Client: The target is DUF6883 domain-containing protein from Methylobacterium radiodurans, and the binder is an antibody Fv.

Target sequence: MTEALIGHLIGERSAVRTDVVHGRRRLIAEGPLATPDGREPRVRTVWQYTAAGTGRRLVTAVSLTR

Starting design, heavy chain then light chain: VH: QVQLQQSGAEVKKPGESLKISCKGSGYKFAVYPIGWVRQMPGKGLEWMGIIDPIFSDTRYSPSFQGQVTISADKSISTAYMQWSSLKASDTAMYYCARDLLPGLSADDIRKLGAFDIWGQGTMVTVSS VL: DIQMTQSPSTLSASVGDRVTITCRASQSISNKLAWYQQKPGKAPKLLIYQASTLYSGVPSRFSGSESGTEFTLTISSLQPDDFATYYCQQYYSDSITFGQGTKLEIK

Computed backbone of the complex, before any changes:
């Protein structure tokens, strides 16, 4: 799962945008997620930066239905 | 083919300005941090700083804070290092390198990483 | 800054030898350590990250281990292509630091 989520963020099939929520910068990737069953559902992954700005961690991963 | 291509060798005099470049290709440039590493002739590797291109966030080694400026233009997949006034002691090989992004996970806050892709280096020579 | 101390500074060895290079951190760095190989006139190449994870394409004769603040790079059977300078690097703190390097020479 971790490799698939990182692959979603860095892969060419996901669009990446940014926002700020509750004073924290976030990186939002939207696109297909590799899954064991091969369905590759469209997913949004949200990565929050640390206050120092050098670290990222996954906050959520949600299906974008359809 | 993932690569970082650096600008060519420079011969400069003390007091001159300089901006060198590092262009990424074959991968999603904006989401990988780019680090800069100095190697003085016959010496080891020294980390100078790192930039996250998507936010233009920089962090400098204490030894280099205020000595250089690191920047990026993600629209052309290029990172830069810039000196406003070169010194002879700036004579060195300068590498850019891509952060591997190891260990990103829901539970792991990664500050910096190892560098998996390196540019070929830019030799900077500063002499009278 | 976290100091990274490599030993030895220079190591002479023959093809086929088992070689060990050591890197000691001045404080705990978890497993946030990488090893690099550099040949003259070339950029460094990543060998190992997370102390013991072999980077893609690196020969299996290379391995890494950790014990406390001491980290070891081992080459199980030295090949002619392995004569180079080796660097460790910590990436635990906000300020990355490298070891001073170990030059591996043919005997």
């Amino acid at each position: 799962m971790t490799e698939a989520l990182i692959g979603h963020l860095i892969g060419e099939r996901s669009a990446v945008r940014t926002d700020v929520v509750h004073g924290r910068r976030r990186l939002i990737a939207e696109g297909p997620l590799a899954t064991p069953d091969g369905r590759e559902p469209r997913v949004r992954t949200v990565w929050q930066y640390t206050a120092a700005g050098t670290g990222r961690r996954l906050v959520t991963a949600v299906s974008l239905t359809r | 083919q993932v690569q970082l291509q650096q600008s060519g060798a420079e011969v400069k005099k003390p007091g001159e300005s300089l901006k060198i470049s590092c262009k990424g290709s074959g991968y999603k440039f904006a989401v990988y941090p780019i680090g800069w590493v100095r190697q003085m002739p016959g010496k080891g590797l020294e980390w100078m700083g790192i930039i996250d291109p998507i936010f233009s966030d920089t962090r400098y080694s204490p030894s280099f804070q205020g000595q250089v400026t690191i920047s990026a233009d993600k629209s052309i997949s290029t990172a830069y290092m810039q000196w406003s006034s070169l010194k002879a002691s700036d004579t060195a090989m300068y590498y850019c390198a891509r952060d591997l992004l190891p260990g990103l996970s829901a539970d792991d806050i990664r500050k910096l990483g190892a560098f998996d892709i390196w540019g070929q280096g830019t030799m900077v020579t500063v002499s009278s | 800054d976290i100091q990274m101390t490599q030993s030895p500074s220079t190591l002479s060895a023959s093809v086929g030898d088992r070689v060990t290079i050591t890197c000691r951190a001045s404080q705990s760095i978890s497993n946030k350590l990488a090893w690099y190989q550099q040949k003259p006139g070339k950029a460094p190449k990543l060998l190992i990250y997370q102390a013991s994870t072999l980077y893609s394409g690196v020969p299996s004769r290379f391995s890494g281990s950790e014990s406390g603040t001491e980290f070891t790079l081992t080459i199980s059977s030295l090949q002619p292509d392995d004569f180079a300078t080796y660097y460790c690097q910590q990436y635990y703190s906000d300020s990355i630091t490298f070891g001073q390097g170990t030059k591996l020479e043919i005997k």

What does the site look like?

Consultant: It mixes greasy and charged surface. A helix offers the target's Leu5, Ile6, Leu9 and Ile10; neighboring strands add Val16, Leu27, Trp47 and Tyr49, along with the arginines Arg25, Arg26, Arg56 and Arg57. Loops around Gly11 to Ser14 and Thr50 to Thr54 form the edges. The starting heavy chain makes the modelled contacts, through all three of its CDRs. Residues are numbered sequentially along each chain, not by an antibody scheme. All structures and outcomes here are computed by a prediction model, with no experimental confirmation, so whether any design really binds is unknown.

Client: Start in CDR-H2. Give a verdict on heavy Ile54 to Ala: tighter, looser, or same binding?

Consultant: Tighter, by prediction, so the substitution enters the parent sequence. Ile54 sits against the target's Val16, Thr18 and Leu27, while Ala54 only grazes Thr18, Leu27 and Tyr49. Meanwhile heavy Val31 reaches target Leu9 and heavy Phe55 reaches Arg26, though heavy Arg110 loses a backbone hydrogen bond with Gly55. Perhaps the smaller side chain lets its neighbors settle closer.

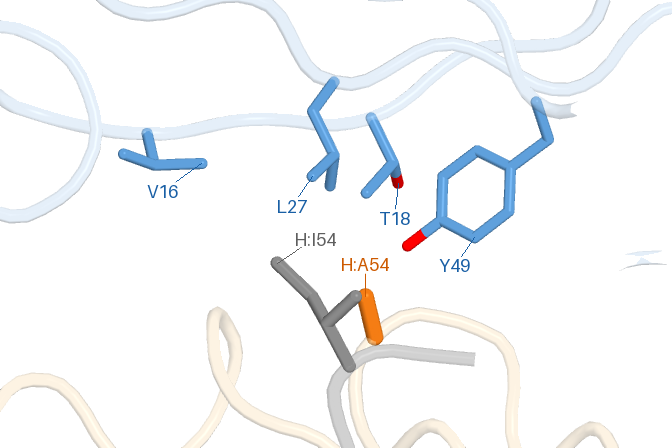
Heavy Ile54 to Ala, with the old side chain gray, the new one orange, and the target's Val16, Thr18, Leu27 and Tyr49 blue. Each close-up shows one of several predicted models, with close polar atoms joined by dashes; some don't hold up in repeat predictions, and the text doesn't count them.

Client: Classify the combined effect of heavy Phe55 to Leu, Gly103 to Tyr and Ser105 to Gly on interface affinity: enhancing, neutral, or detrimental?

Consultant: Detrimental, as predicted; the parent sequence stays. Phe55 lies against the target's Thr18, Arg25, Arg26 and Tyr49, whereas Gly103 and Ser105 merely brush Ile6 and Thr2. The variant's pose is too uncertain to read new contacts. Losing the aromatic ring may matter, but this step cannot separate the three.

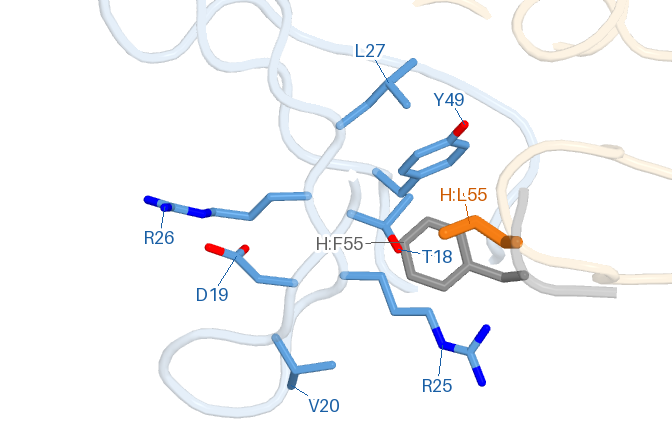
Heavy Phe55 to Leu, near the target's Thr18, Asp19, Val20, Arg25, Arg26, Leu27 and Tyr49.

Client: Say what heavy Tyr27 to Met, Asp57 to Gln and Ser105 to Lys do together to the interaction with the target.

Consultant: Nothing notable; the interaction is predicted to hold, and the parent sequence is unchanged. Asp57 forms a salt bridge with target Arg25; Gln57 replaces it with a hydrogen bond and contact along the same arginine. Tyr27 and Ser105 have only marginal contacts to lose. Gln's polarity probably compensates for the missing charge.

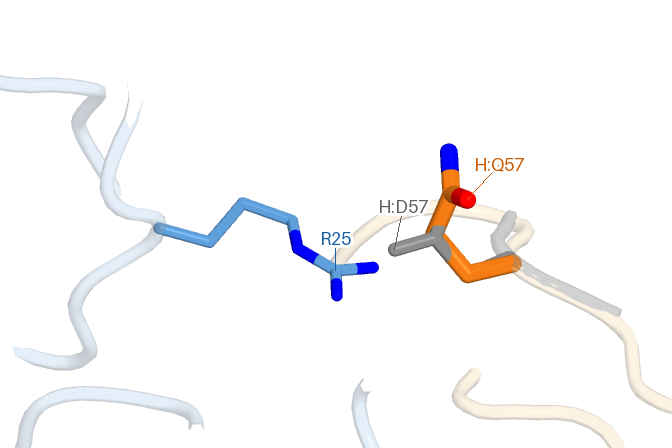
Heavy Asp57 to Gln, beside the target's Arg25.

Client: Before I put heavy Lys28 to Ile, Phe55 to Gly and Leu112 to Lys on the order sheet together, tell me: do they hurt binding to the target?

Consultant: Yes, predicted binding suffers badly, and the parent sequence stays. Lys28's side chain hydrogen-bonds to the backbone of target Leu9, Gly11 and Ser14, Phe55 covers its strand patch, and Leu112 touches Thr54. No replacement has a reliable modelled position. Isoleucine cannot make lysine's hydrogen bonds and glycine has no ring, but the blame stays shared.

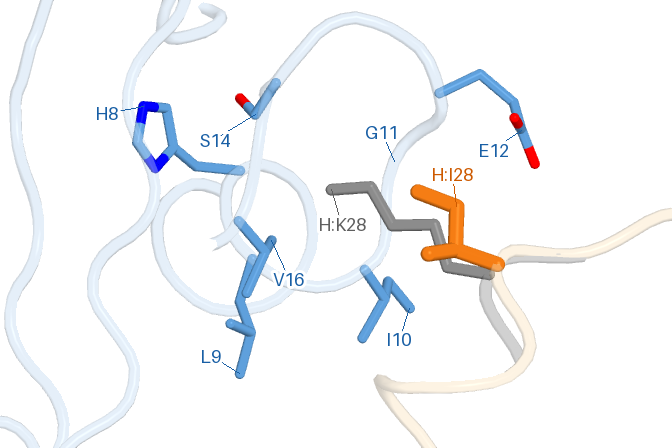
Heavy Lys28 to Ile, laid onto the earlier design's pose, near the target's His8, Leu9, Ile10, Gly11, Glu12, Ser14 and Val16.

Client: If you tried heavy Arg110 to Asp in the binder, what outcome for binding would you anticipate?

Consultant: Essentially no change, on the prediction, so it is not carried forward. Arg110, in CDR-H3, only skims the target's Thr54, Gly55 and Arg56; Asp110 skims Gly55 alone. Heavy Phe55 also loses its contact with Arg26. A side chain this marginal probably contributes little, even when its charge flips.

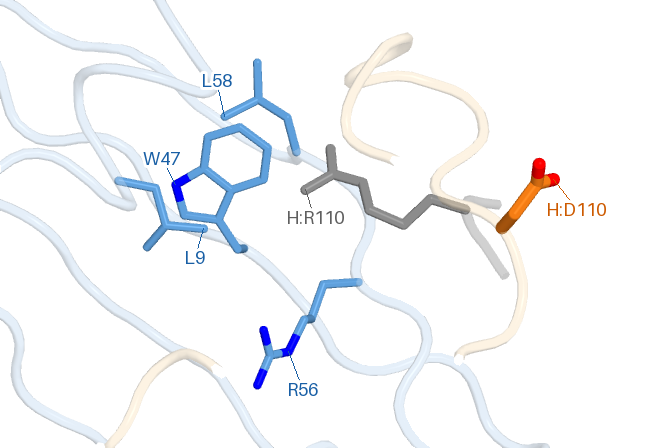
Heavy Arg110 to Asp, near the target's Leu9, Trp47, Arg56 and Leu58.

Client: Give a verdict on heavy Asp52 to Gly, Leu104 to Phe and Ser105 to Arg as a set: tighter, looser, or same binding?

Consultant: Much looser, by prediction; the parent sequence stands. Asp52 forms a salt bridge with target Arg56 and a hydrogen bond with Tyr49, Leu104 rests on Trp47, and Ser105 grazes Thr2. The new interface is not modelled with confidence. Glycine has no charge to offer Arg56, a plausible cause, though the set does not isolate it.

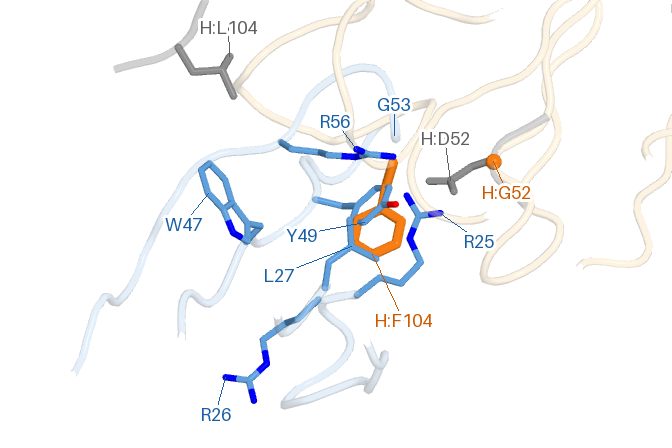
Heavy Leu104 to Phe and Asp52 to Gly, laid onto the earlier design's pose, near the target's Arg25, Arg26, Leu27, Trp47, Tyr49, Gly53 and Arg56.

Client: Now a single substitution. Classify the effect of heavy Phe55 to Leu on interface affinity: enhancing, neutral, or detrimental?

Consultant: Detrimental, the model predicts, and the parent sequence stays. Phe55 spans the target's Thr18, Arg25, Arg26 and Tyr49; Leu55 has no dependable placement. Leucine is greasy too, so the missing aromatic ring is the likelier problem. Alone, this substitution is enough to weaken the predicted interface, whatever its partners add in the earlier set.

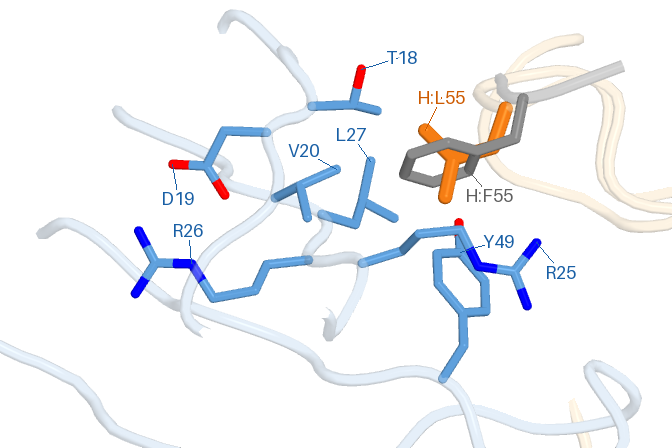
Heavy Phe55 to Leu on its own, near the target's Thr18, Asp19, Val20, Arg25, Arg26, Leu27 and Tyr49.

Client: Say what heavy Arg110 to Trp does to the interaction with the target.

Consultant: Nothing notable; the predicted interaction holds, and the parent sequence keeps Arg110. The arginine only skims Thr54, Gly55 and Arg56, while Trp110 presses on target Leu9 and Arg56 and pairs with Arg56 backbone to backbone. The contacts do not explain why these additions bring no predicted gain.

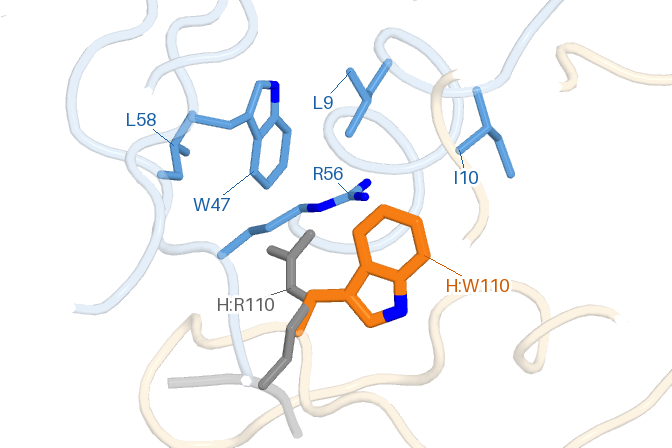
Heavy Arg110 to Trp, near the target's Leu9, Ile10, Trp47, Arg56 and Leu58.

Client: Before I put heavy Lys111 to Leu on the order sheet, tell me: does it hurt binding to the target?

Consultant: No, it is actually predicted to help, and it joins the parent sequence. Lys111 barely meets target Thr54. Leu111 covers Tyr49, Thr54 and Arg56 and adds a backbone-to-backbone hydrogen bond with Thr54; heavy Ile109 gains one with Arg56, while heavy Val31 loses Val16. Removing a positive charge near Arg56 probably helps.

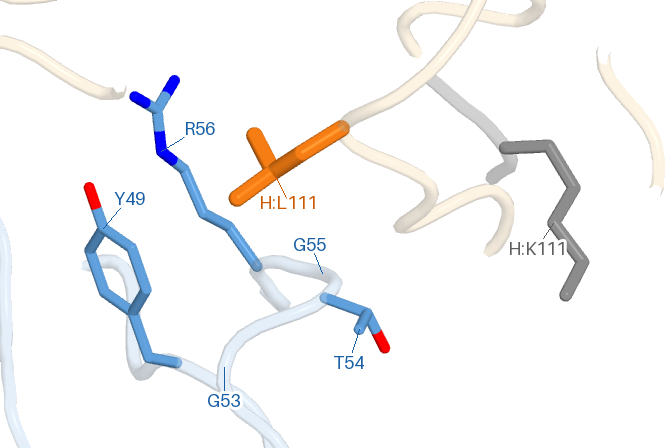
Heavy Lys111 to Leu, with the old binder laid onto the new pose, near the target's Tyr49, Gly53, Thr54, Gly55 and Arg56.

Client: If you tried heavy Asp108 to Leu in the binder, what outcome for binding would you anticipate?

Consultant: An improvement, on the prediction, so it is carried forward. Asp108 makes no lasting contact, while Leu108 lies against target Gly55 and Arg57. Next door, heavy Asp107 gains a salt bridge with Arg57. Some contacts are lost: Lys28's hydrogen bond to Leu9, and Ile109's packing against Arg56. The new greasy contact is the likeliest benefit.

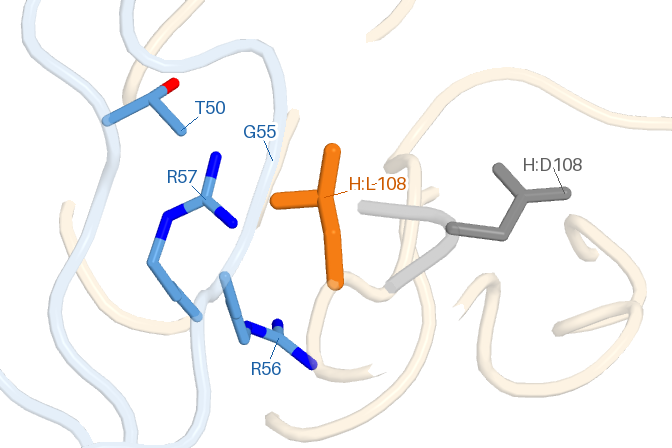
Heavy Asp108 to Leu, near the target's Thr50, Gly55, Arg56 and Arg57.

Client: Give a verdict on heavy Ala54 to Ile, heavy Asp99 to Thr and light Ile96 to Ala together: tighter, looser, or same binding?

Consultant: Tighter, by prediction, and all three enter the parent sequence. Ile54 now rests on target Leu27 and Tyr49, which Ala54 only grazed. Neither position 99 nor light position 96 contacts the target before or after. The greasier Ile54 may contribute, yet the reverse substitution also scores as a gain earlier, so the benefit depends on context or on the partners.

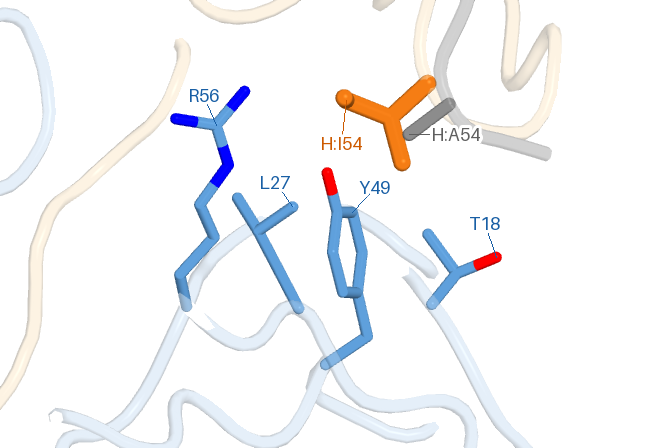
Heavy Ala54 to Ile, near the target's Thr18, Leu27, Tyr49 and Arg56.

Client: Classify the effect of heavy Asp107 to Gly on interface affinity: enhancing, neutral, or detrimental?

Consultant: Neutral, as predicted; the parent sequence keeps Asp107. The aspartate has a salt bridge with target Arg57 and a backbone-to-backbone hydrogen bond with Leu58. Glycine gives up the first and keeps the second, while heavy Leu104 picks up Leu5 and heavy Ala106 a backbone bond to Arg57. Those gains may offset the lost charge.

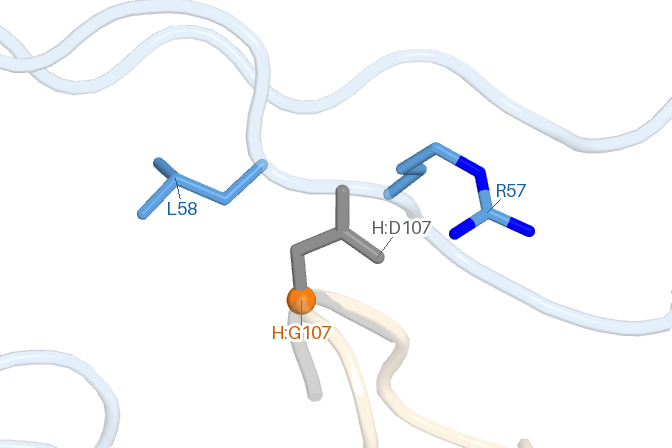
Heavy Asp107 to Gly, near the target's Arg57 and Leu58.

Client: Say what heavy Tyr32 to Val, heavy Ile109 to Leu and light Asp94 to Trp do together to the interaction with the target.

Consultant: They tighten it, by prediction, and all three join the parent sequence. Val32 keeps Tyr32's contact with target Ile10. Leu109 keeps Ile6 and Trp47 and adds packing on Arg56. Light Trp94 reaches Thr54, where Asp94 had no lasting contact. Heavy Lys28 also swaps several hydrogen bonds for a backbone pair with Ile10. More greasy contact may help, but no one substitution earns the credit.

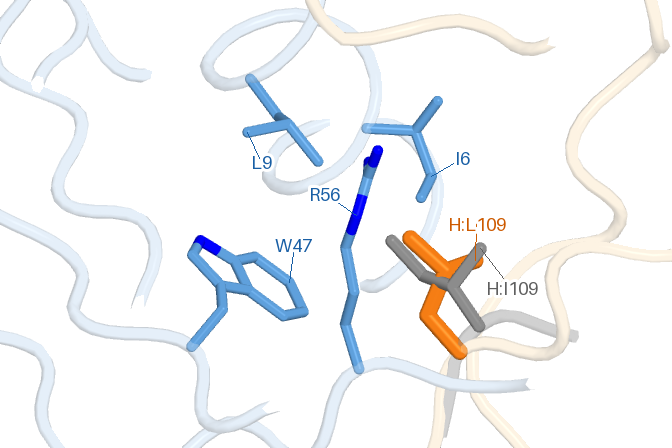
Heavy Ile109 to Leu, near the target's Ile6, Leu9, Trp47 and Arg56.

Client: Before I put heavy Gly26 to Tyr on the order sheet, tell me: does it hurt binding to the target?

Consultant: No, it is predicted to be essentially neutral, and the parent sequence keeps Gly26. Both residues just brush target Glu12. The position probably sits too far out for a larger side chain to matter.

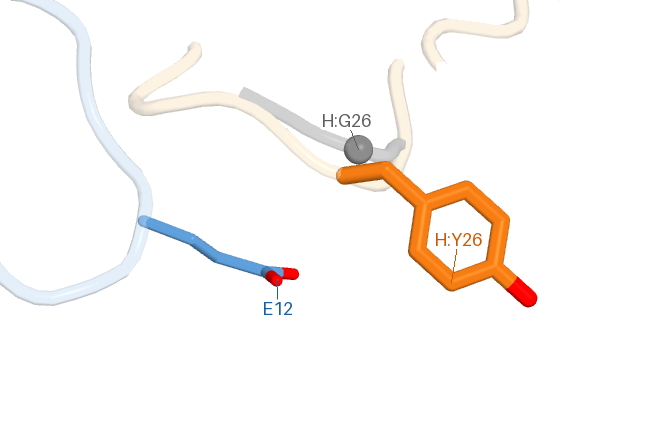
Heavy Gly26 to Tyr, beside the target's Glu12.

Client: If you tried heavy Asp52 to Leu in the binder, what outcome for binding would you anticipate?

Consultant: A steep decline, on the prediction; the parent sequence stays. Leu52 still rests on target Tyr49, but the hydrogen bond there and the salt bridge with Arg56 are gone. Heavy Asp107 also loses Arg57, and heavy Leu104 loses Leu58. Leucine's missing negative charge is the likely cause.

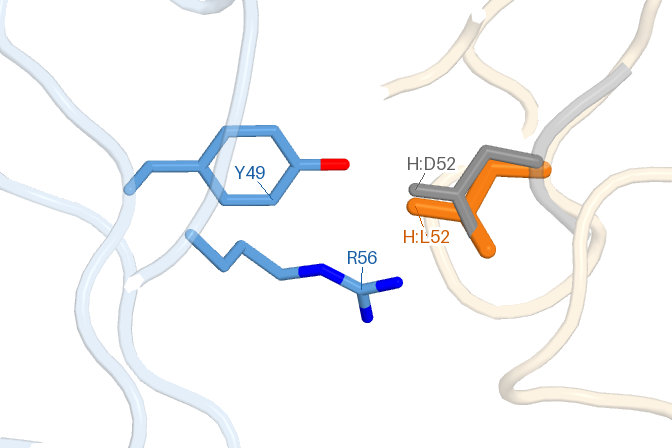
Heavy Asp52 to Leu, near the target's Tyr49 and Arg56.

Client: Give a verdict on heavy Phe55 to Tyr: tighter, looser, or same binding?

Consultant: Same, by prediction, so Phe55 remains in the parent sequence. Tyr55 keeps the contacts with target Thr18, Arg25 and Tyr49, and its side chain adds hydrogen bonds to the backbone of Asp19 and Arg26. Heavy Ile54 loses Leu27. Keeping an aromatic ring seems to preserve what matters.

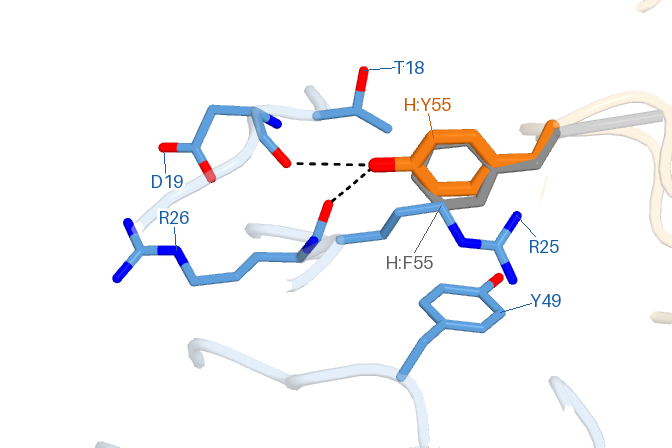
Heavy Phe55 to Tyr, near the target's Thr18, Asp19, Arg25, Arg26 and Tyr49.

Client: Classify the effect of light Trp94 to Asp on interface affinity: enhancing, neutral, or detrimental?

Consultant: Neutral, as predicted; Trp94 stays in the parent sequence. Trp94 rests on target Thr54, and Asp94 only grazes it. One contact at the edge probably counts for little, which suggests that the earlier gain owes more to its heavy-chain partners.

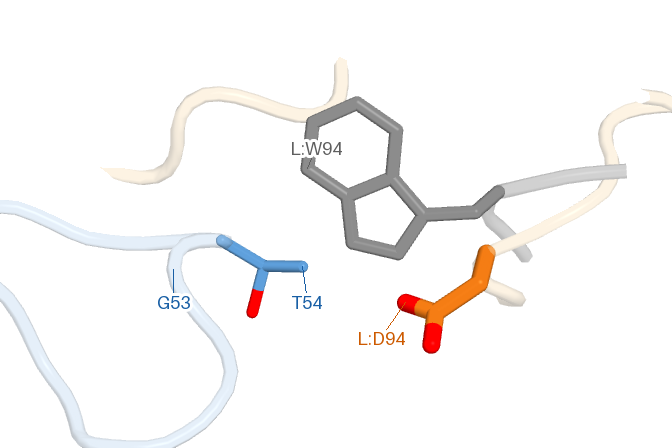
Light Trp94 to Asp, near the target's Gly53 and Thr54.

Client: Say what heavy Val31 to Trp does to the interaction with the target.

Consultant: It loosens the interaction severely, by prediction, and the parent sequence keeps Val31. Valine nestles among the target's Leu9, Ile10, Val16 and Leu27. Trp31 keeps Val16, Leu27 and the backbone bond to Arg56, but loses both helix residues. Tryptophan is probably too bulky here.

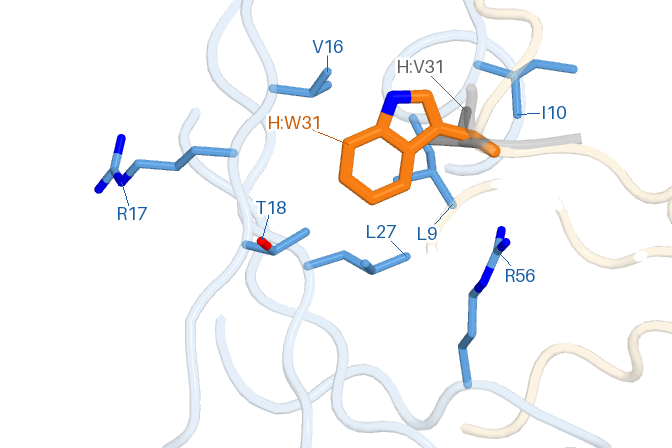
Heavy Val31 to Trp, near the target's Leu9, Ile10, Val16, Arg17, Thr18, Leu27 and Arg56.

Client: Which design is the overall best?

Consultant: The current parent sequence, predicted to bind far better than the start. It carries heavy Tyr32 to Val, Asp99 to Thr, Asp108 to Leu, Ile109 to Leu and Lys111 to Leu, plus light Asp94 to Trp and Ile96 to Ala. Heavy position 54 is isoleucine again.

Final design, heavy chain then light chain: VH: QVQLQQSGAEVKKPGESLKISCKGSGYKFAVVPIGWVRQMPGKGLEWMGIIDPIFSDTRYSPSFQGQVTISADKSISTAYMQWSSLKASDTAMYYCARTLLPGLSADLLRLLGAFDIWGQGTMVTVSS VL: DIQMTQSPSTLSASVGDRVTITCRASQSISNKLAWYQQKPGKAPKLLIYQASTLYSGVPSRFSGSESGTEFTLTISSLQPDDFATYYCQQYYSWSATFGQGTKLEIK

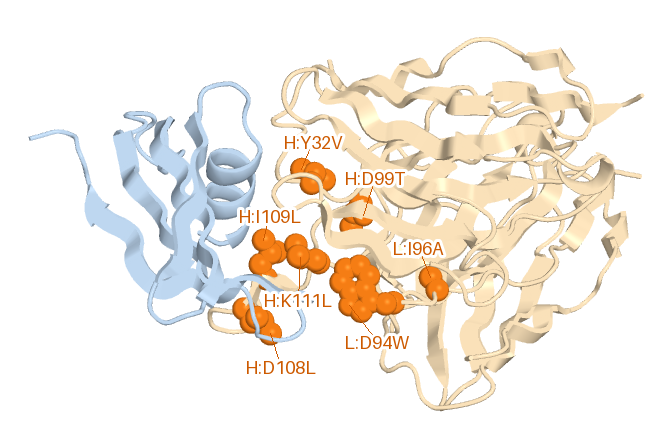
The whole final complex, with the target pale blue, the binder pale orange, and the side chains that differ from the start shown as orange spheres.

Client: So what does this target want from a binder?

Consultant: The predictions favor a negative charge at heavy position 52, facing target Arg56 and Tyr49; an aromatic ring at 55, where Phe and Tyr do equally well and Leu does not; and a compact greasy residue at 31, beside the helix. In CDR-H3 they favor leucine at 108 and 111, each supported by a single substitution, and perhaps at 109, tested only in company. Lys28 looks worth keeping for its hydrogen bonds, though its replacement is never tested alone.

Other positions are forgiving. Heavy 26, 107 and 110 and light 94 tolerate the changes tried, and Gln at 57 passes within a set. Position 54 stays unsettled between Ala and Ile. What to avoid, on these predictions, is removing the charge at 52, losing the ring at 55, or forcing tryptophan in at 31. Extra contacts alone are no guarantee of a gain, as Trp110 shows.